# Tuning a minibinder against ECs1072, mutation by mutation

The target was ECs1072, a phage-associated protein from Escherichia coli: MSGNIYTLYKSHCENVGKYRGIEISGVVSSVEISKVESRATLLTLLDLVLHEHRKKFGTPYNQLNGKKALVHLILMKHHWMPKQINKMKFDELLLSIQDELTLDKISVASEHIALLQDAVDLEIATEEETSLLEAWKKYRVLLNRVDTSTAPDIEWPAIPVME

The starting design was an 82-residue minibinder: SEIRRRVEEMKAKARAAGAPASIIERLDTALDAYESAVKNGASEKRIQKAREYAERVLNMAQISVEYSAMAKSGKLVSNSNQ

Predicted starting complex, target first:
Amino acid sequence: MSGNIYTLYKSHCENVGKYRGIEISGVVSSVEISKVESRATLLTLLDLVLHEHRKKFGTPYNQLNGKKALVHLILMKHHWMPKQINKMKFDELLLSIQDELTLDKISVASEHIALLQDAVDLEIATEEETSLLEAWKKYRVLLNRVDTSTAPDIEWPAIPVME
Amino acid sequence: SEIRRRVEEMKAKARAAGAPASIIERLDTALDAYESAVKNGASEKRIQKAREYAERVLNMAQISVEYSAMAKSGKLVSNSNQ
């Protein structure tokens, strides 16, 4: 479960690092690594938001593949014309849906907490699952404290490590 | 039972999608917890809780299958924006 979000995140980390020419081995600035991780987190959350949007509004005729989901989400939220949306820079598009990106993170955390809490309540949770429950609770607390005034360079807490 | 059928169907989907093995393990654990609660005559409250847990695990497994597909495709919106 949690491993496939982490797999998506790791894929974005690799792609962002390669695109930006950042070498992970040797002496690498912690600031540059943090920027790659922050961008990968953002791209991961965007993929999750758009996936849920496609599930809700996609049809067999128009599945809102690729960027179409993003354009449709922005159209529904802001009522801007598609031509205007398609002219916007990507970071401007992300800023226009910052609330959706933030809410999705809290919703994901809450779902993981509920699942793990049930396992603890049923007394079938492993030690790892009990530790993960604590990590997701801390993550949700940190999410509520994130300073969004630094958009688009918001520092998101790291997604909890998973099996 | 209905939950057993759903769990076995979801395990098949998860295997086909290449989802992490941990999803299979959680599905089995949830099914075993539910079936054991029923077999051992646990309280109605305990049985209902075990059923709700199995429902949550089934939902998480479906999402995990979908995320595995996204990871394989890799590059929907972000191809030009990394």

The binder's third helix ran across a mostly helical site, from a greasy patch around target Leu115 and Leu122, past the target's N-terminus, to target His51 and Lys55. The binder's tail reached on toward target Tyr19.

Nothing was measured in a lab: every structure and outcome here is a computer prediction. Each trial was compared with the parent, the best design up to that point.

## Trial 1: Y53N

With Y53N in place, predicted binding was weaker than the parent's. Binder Tyr53 had rested against target Leu115, Asp118, Ala119, Leu122 and Ile124, and the variant could not be placed reliably. A small polar asparagine probably cannot cover this largely hydrophobic patch as a ring does.

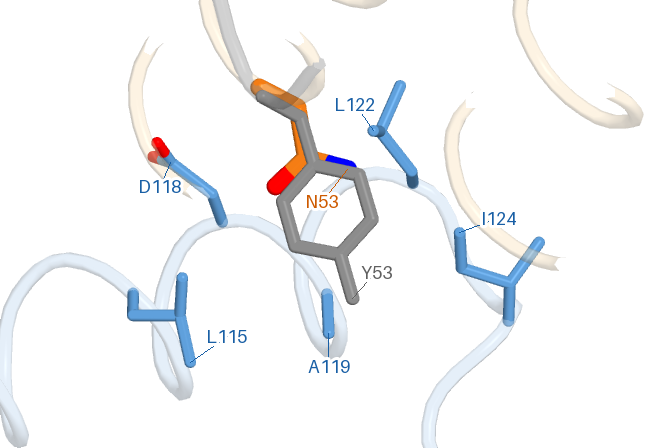
Y53N overlaid on the parent's pose, with the old side chain gray, the new one orange, and target Leu115, Asp118, Ala119, Leu122 and Ile124 blue. Here and below, any dashes link polar atoms that lie close in one sampled model; the discussion ignores those that don't recur across predictions.

## Trial 2: R46K, Y53E, E66D and N81V

Modelled binding under R46K, Y53E, E66D and N81V was impaired. Besides Tyr53's packing, these mutations touched binder Arg46's hydrogen bond to the target Leu122 backbone, Glu66's links to target His51 and Lys55, and Asn81's contacts with target Arg39 and Phe90. No dependable complex emerged. Glutamate beside target Asp118 is a plausible culprit, but the four effects cannot be separated.

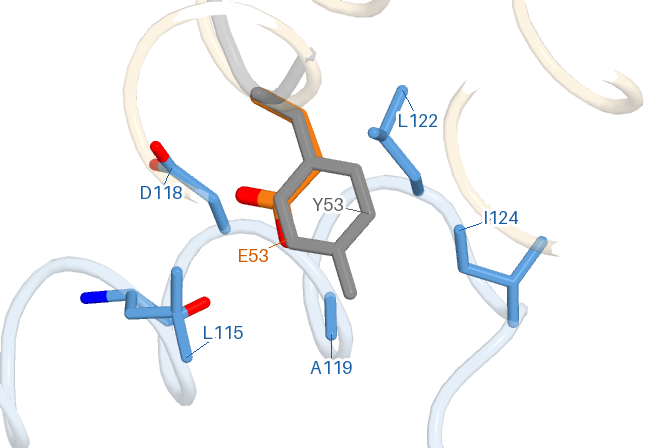
Y53E overlaid on the parent's pose, among target Leu115, Asp118, Ala119, Leu122 and Ile124.

## Trial 3: M60F

As a variant of the parent, M60F was predicted to be a far stronger binder. Binder Met60 had touched target Met1, His112 and Leu115; phenylalanine kept the last two and traded Met1 for Asn4. Binder Ile63 also reached target Asn4, and Met70 reached target Leu8. The broad, rigid ring may fill this space better than a flexible chain. M60F was carried forward.

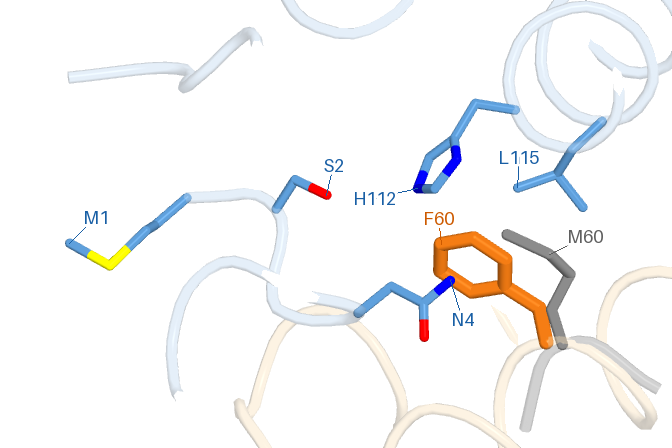
M60F beside target Met1, Ser2, Asn4, His112 and Leu115.

## Trial 4: F60E

Carrying F60E, the binder was severely impaired in computed binding. Binder Phe60 had nestled among target Asn4, His112 and Leu115, whereas the variant had no convincing placement. Glutamate likely sacrifices that packing while bringing a charge that is costly to bury. Phe60 stayed.

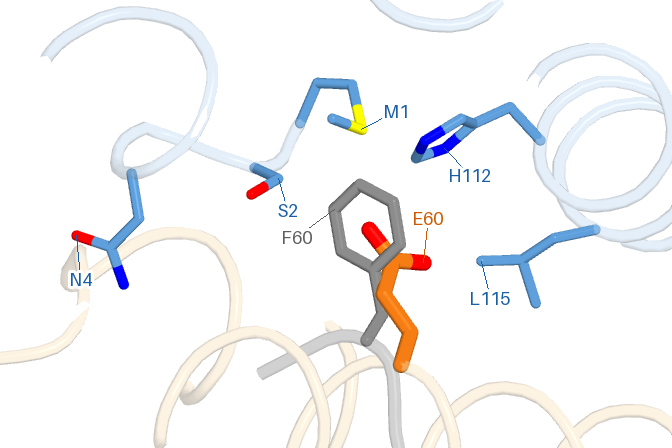
F60E beside target Met1, Ser2, Asn4, His112 and Leu115.

## Trial 5: K49I

As for K49I, the binder ended up binding worse in the prediction. Binder Lys49 had lain against target Asp121 and Leu122, and isoleucine touched both plus Asp118. However, binder Glu52 now sat close to the like-charged Asp118, and packing was lost elsewhere, including binder Phe60 against target Asn4. A positive charge may suit this acidic edge better.

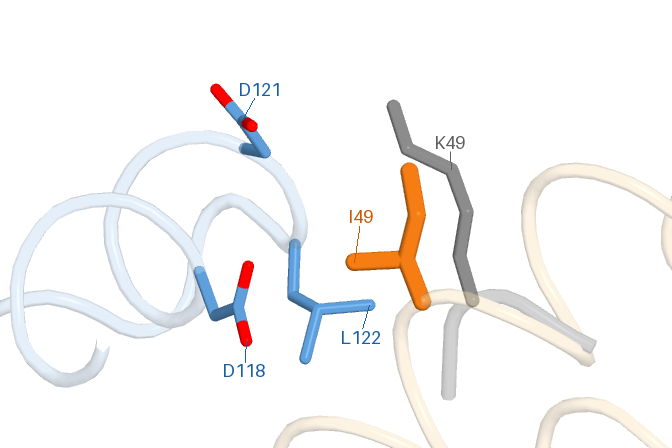
K49I with target Asp118, Asp121 and Leu122.

## Trial 6: Y53I

The model said Y53I greatly weakened the interface. Binder Tyr53 had spanned the patch from target Leu115 to Ile124, and the variant found no reliable position. Hydrophobicity alone was apparently insufficient: short, branched isoleucine lacks the ring's reach and flat face.

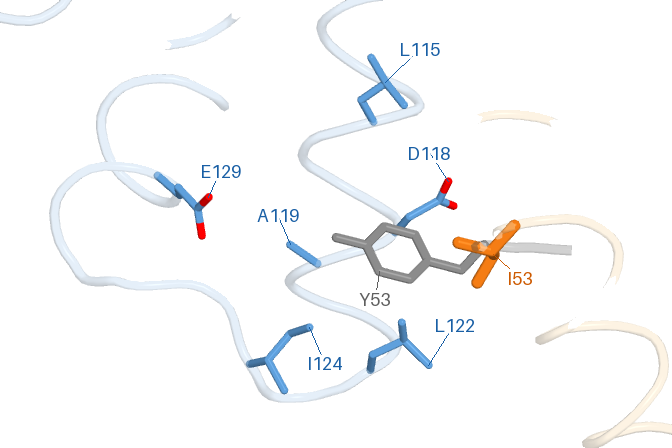
Y53I with target Leu115, Asp118, Ala119, Leu122, Ile124 and Glu129.

## Trial 7: S64N

With S64N in place, computed binding was weaker than the parent's. Like binder Ser64, the asparagine touched target Asn4, and it added a hydrogen bond to that residue's backbone. Meanwhile, binder Met70 lost target Leu8. The larger side chain may have disturbed nearby packing by more than the bond repaid.

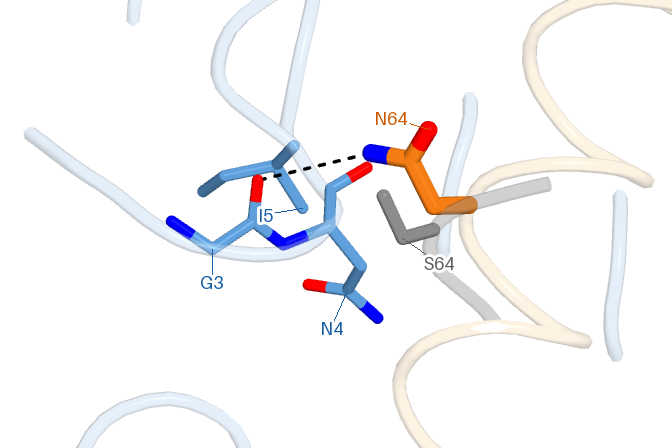
S64N next to target Gly3, Asn4 and Ile5.

## Trial 8: V57S

Predicted binding under V57S was greatly improved. Binder Val57 had pressed against target Leu115, which serine only grazed. Binder Arg26 gained a hydrogen bond to the target Ser2 backbone, while Thr29 lost target Ile124. A smaller residue might let the helices settle differently, but the contacts do not readily explain so large a gain. V57S joined the parent.

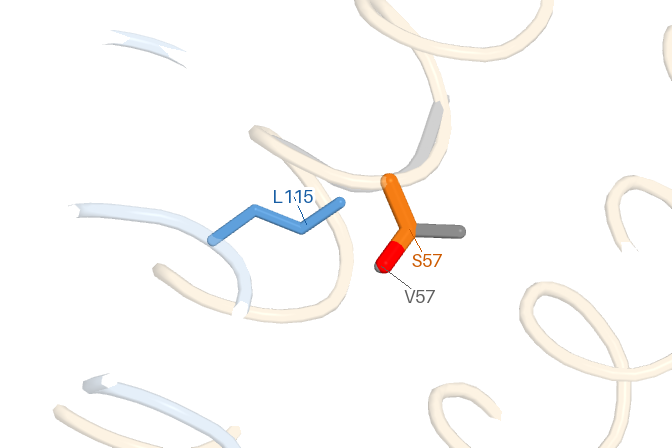
V57S next to target Leu115.

## Trial 9: A50L, R56L, A71I and Q82R

The variant combining A50L, R56L, A71I and Q82R was a stronger binder in the model. Three glancing contacts became real packing: binder Leu50 against target Leu122, Ile71 against target Thr7 and Leu8, and Arg82 against target Tyr19. Conversely, binder Leu56 only skimmed the surface, giving up arginine's packing and salt bridge to target Asp118.

Among other shifts, binder Lys49 also lost its bridge to Asp118, and binder Ser22 gained a hydrogen bond to target Asn4. Fuller packing may have outweighed the lost charge pairs, though no single mutation can take the credit. All four were carried forward.

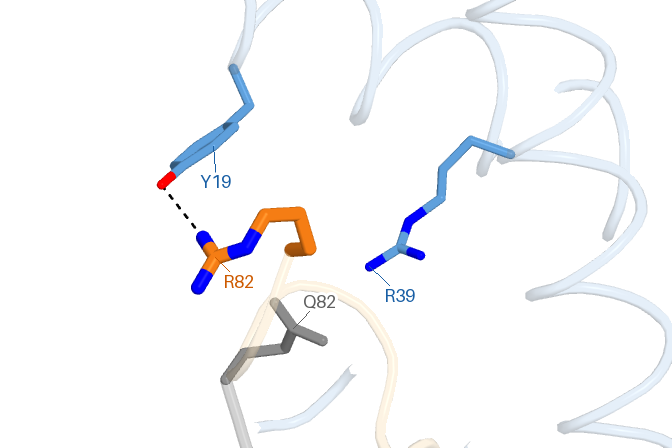
Q82R with target Tyr19 and Arg39, the old binder overlaid on the new pose.

## Trial 10: R82Q

Carrying R82Q, the binder was essentially unchanged in predicted binding. The restored glutamine touched target Asn15 and Val16 as well as arginine's partner, Tyr19. This suggests that Q82R contributed little to the previous gain. The parent kept Arg82.

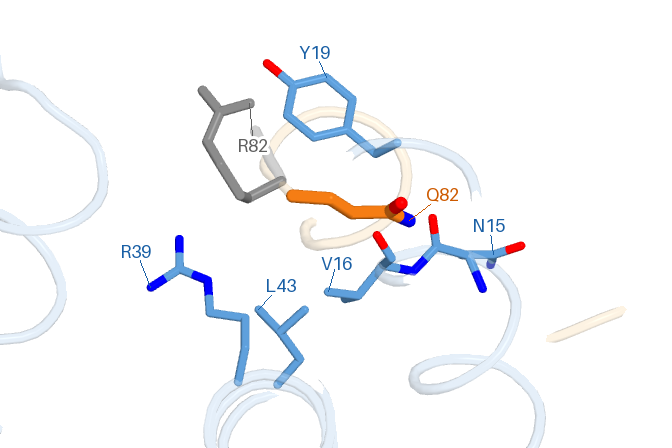
R82Q among target Asn15, Val16, Tyr19, Arg39 and Leu43.

## Trial 11: R82N

As for R82N, the binder was expected to bind about as well as before. Asparagine kept target Tyr19, added Asn15 and Val16, and hydrogen-bonded to the Asn15 backbone. Extra contacts at a presumably mobile chain end seem to count for little, and the parent stood.

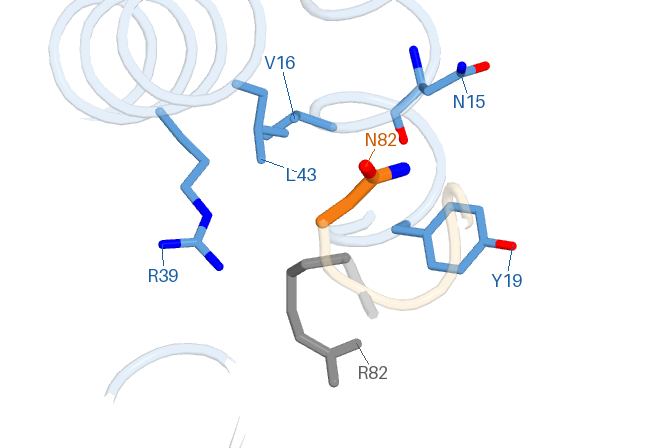
R82N among target Asn15, Val16, Tyr19, Arg39 and Leu43.

## Trial 12: E66P

According to the model, E66P sharply weakened the interface. Binder Glu66 had made a hydrogen bond to target His51 and a salt bridge to Lys55; the variant gave no trustworthy complex. Proline offers neither interaction and tends to break helices, so either problem could be responsible.

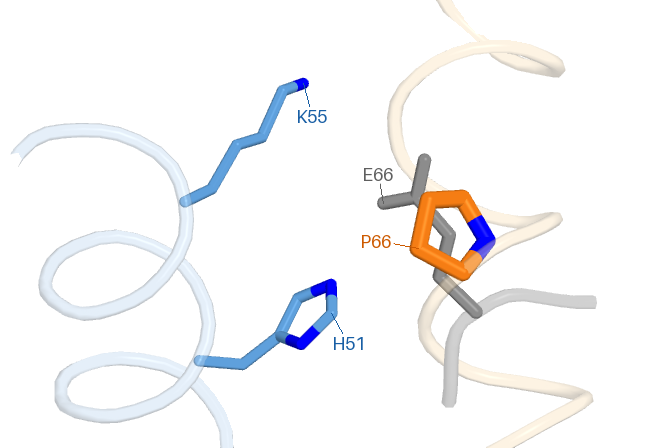
E66P opposite target His51 and Lys55.

## Trial 13: K49Y

With K49Y in place, modelled binding was far weaker than the parent's. Binder Lys49 only brushed target Leu122 by this stage, and the variant could not be positioned with confidence, so contacts leave the drop unexplained. As with isoleucine, replacing a flexible, positive side chain near the target's aspartates may be costly.

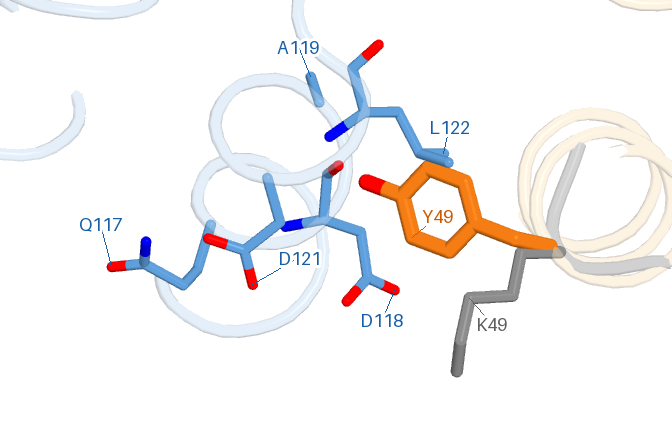
K49Y overlaid on the parent's pose, near target Asp118, Asp121 and Leu122.

## Trial 14: L76F

Computed binding under L76F was preserved. Leu76, in the binder's tail, had leaned on target Leu8 and Asp47. Phenylalanine exchanged Leu8 for target His12, and binder Val77 picked up target Leu46. The trade appeared even, and the parent was retained.

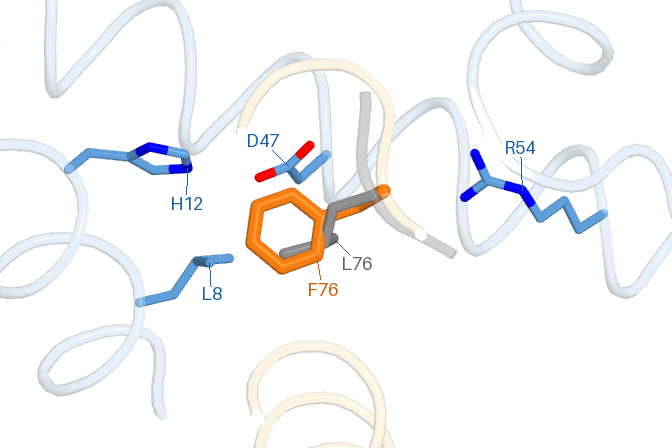
L76F with target Leu8, His12, Asp47 and Arg54.

## Trial 15: L76I

As a variant of the parent, L76I was predicted to be about equally effective. Isoleucine likewise kept target Asp47 and swapped Leu8 for His12. Binder Val77 gained a backbone hydrogen bond to target Asp47, while binder Lys75 lost one to target Arg54. The tail seems able to rearrange at little cost. Leu76 stayed.

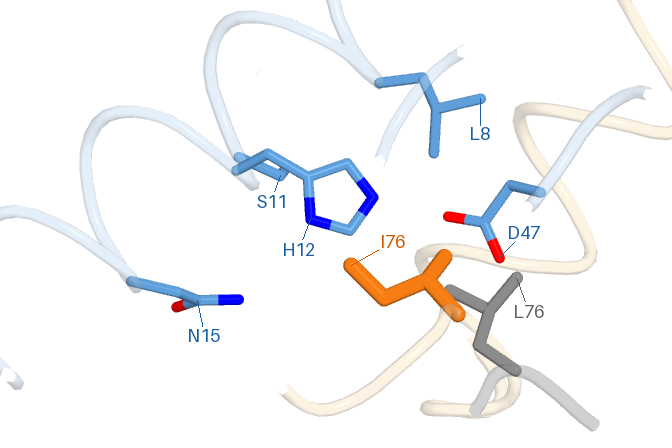
L76I with target Leu8, Ser11, His12, Asn15 and Asp47.

## What this target wants

The best design came from trial 9. It carried A50L, R56L, V57S, M60F, A71I and Q82R, and was predicted to bind far better than the start.

Final sequence: SEIRRRVEEMKAKARAAGAPASIIERLDTALDAYESAVKNGASEKRIQKLREYAELSLNFAQISVEYSAMIKSGKLVSNSNR

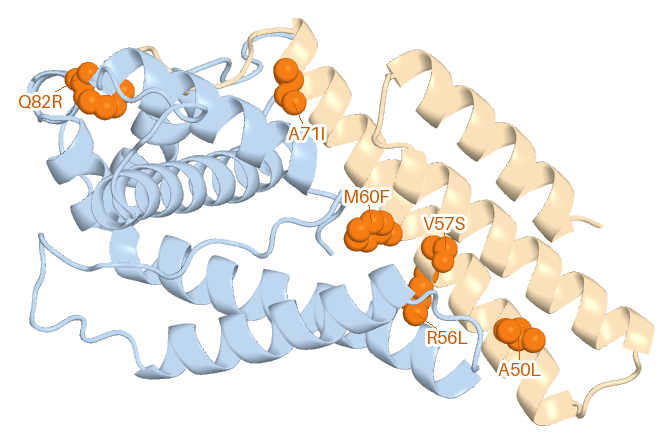
The final complex, with the target pale blue, the binder pale orange, and side chains that differ from the start as orange spheres.

The predictions favor two aromatic anchors on the binder's third helix: Tyr53 across the patch around target Leu122, and Phe60 between the target's N-terminus, His112 and Leu115. Nearby, they prefer small serines at binder positions 57 and 64. They also favor binder Lys49 by the target's acidic edge and Glu66 facing target His51 and Lys55, although only proline was tested alone at 66.

Larger hydrophobic residues at binder positions 50 and 71 were favored only as part of a group. The tail was permissive, accepting several hydrophobic residues at 76 and several polar ones at 82. The predictions argue against removing either aromatic ring, putting an acid at 60, replacing Lys49 with a bulky uncharged residue, or placing proline in the binding helix.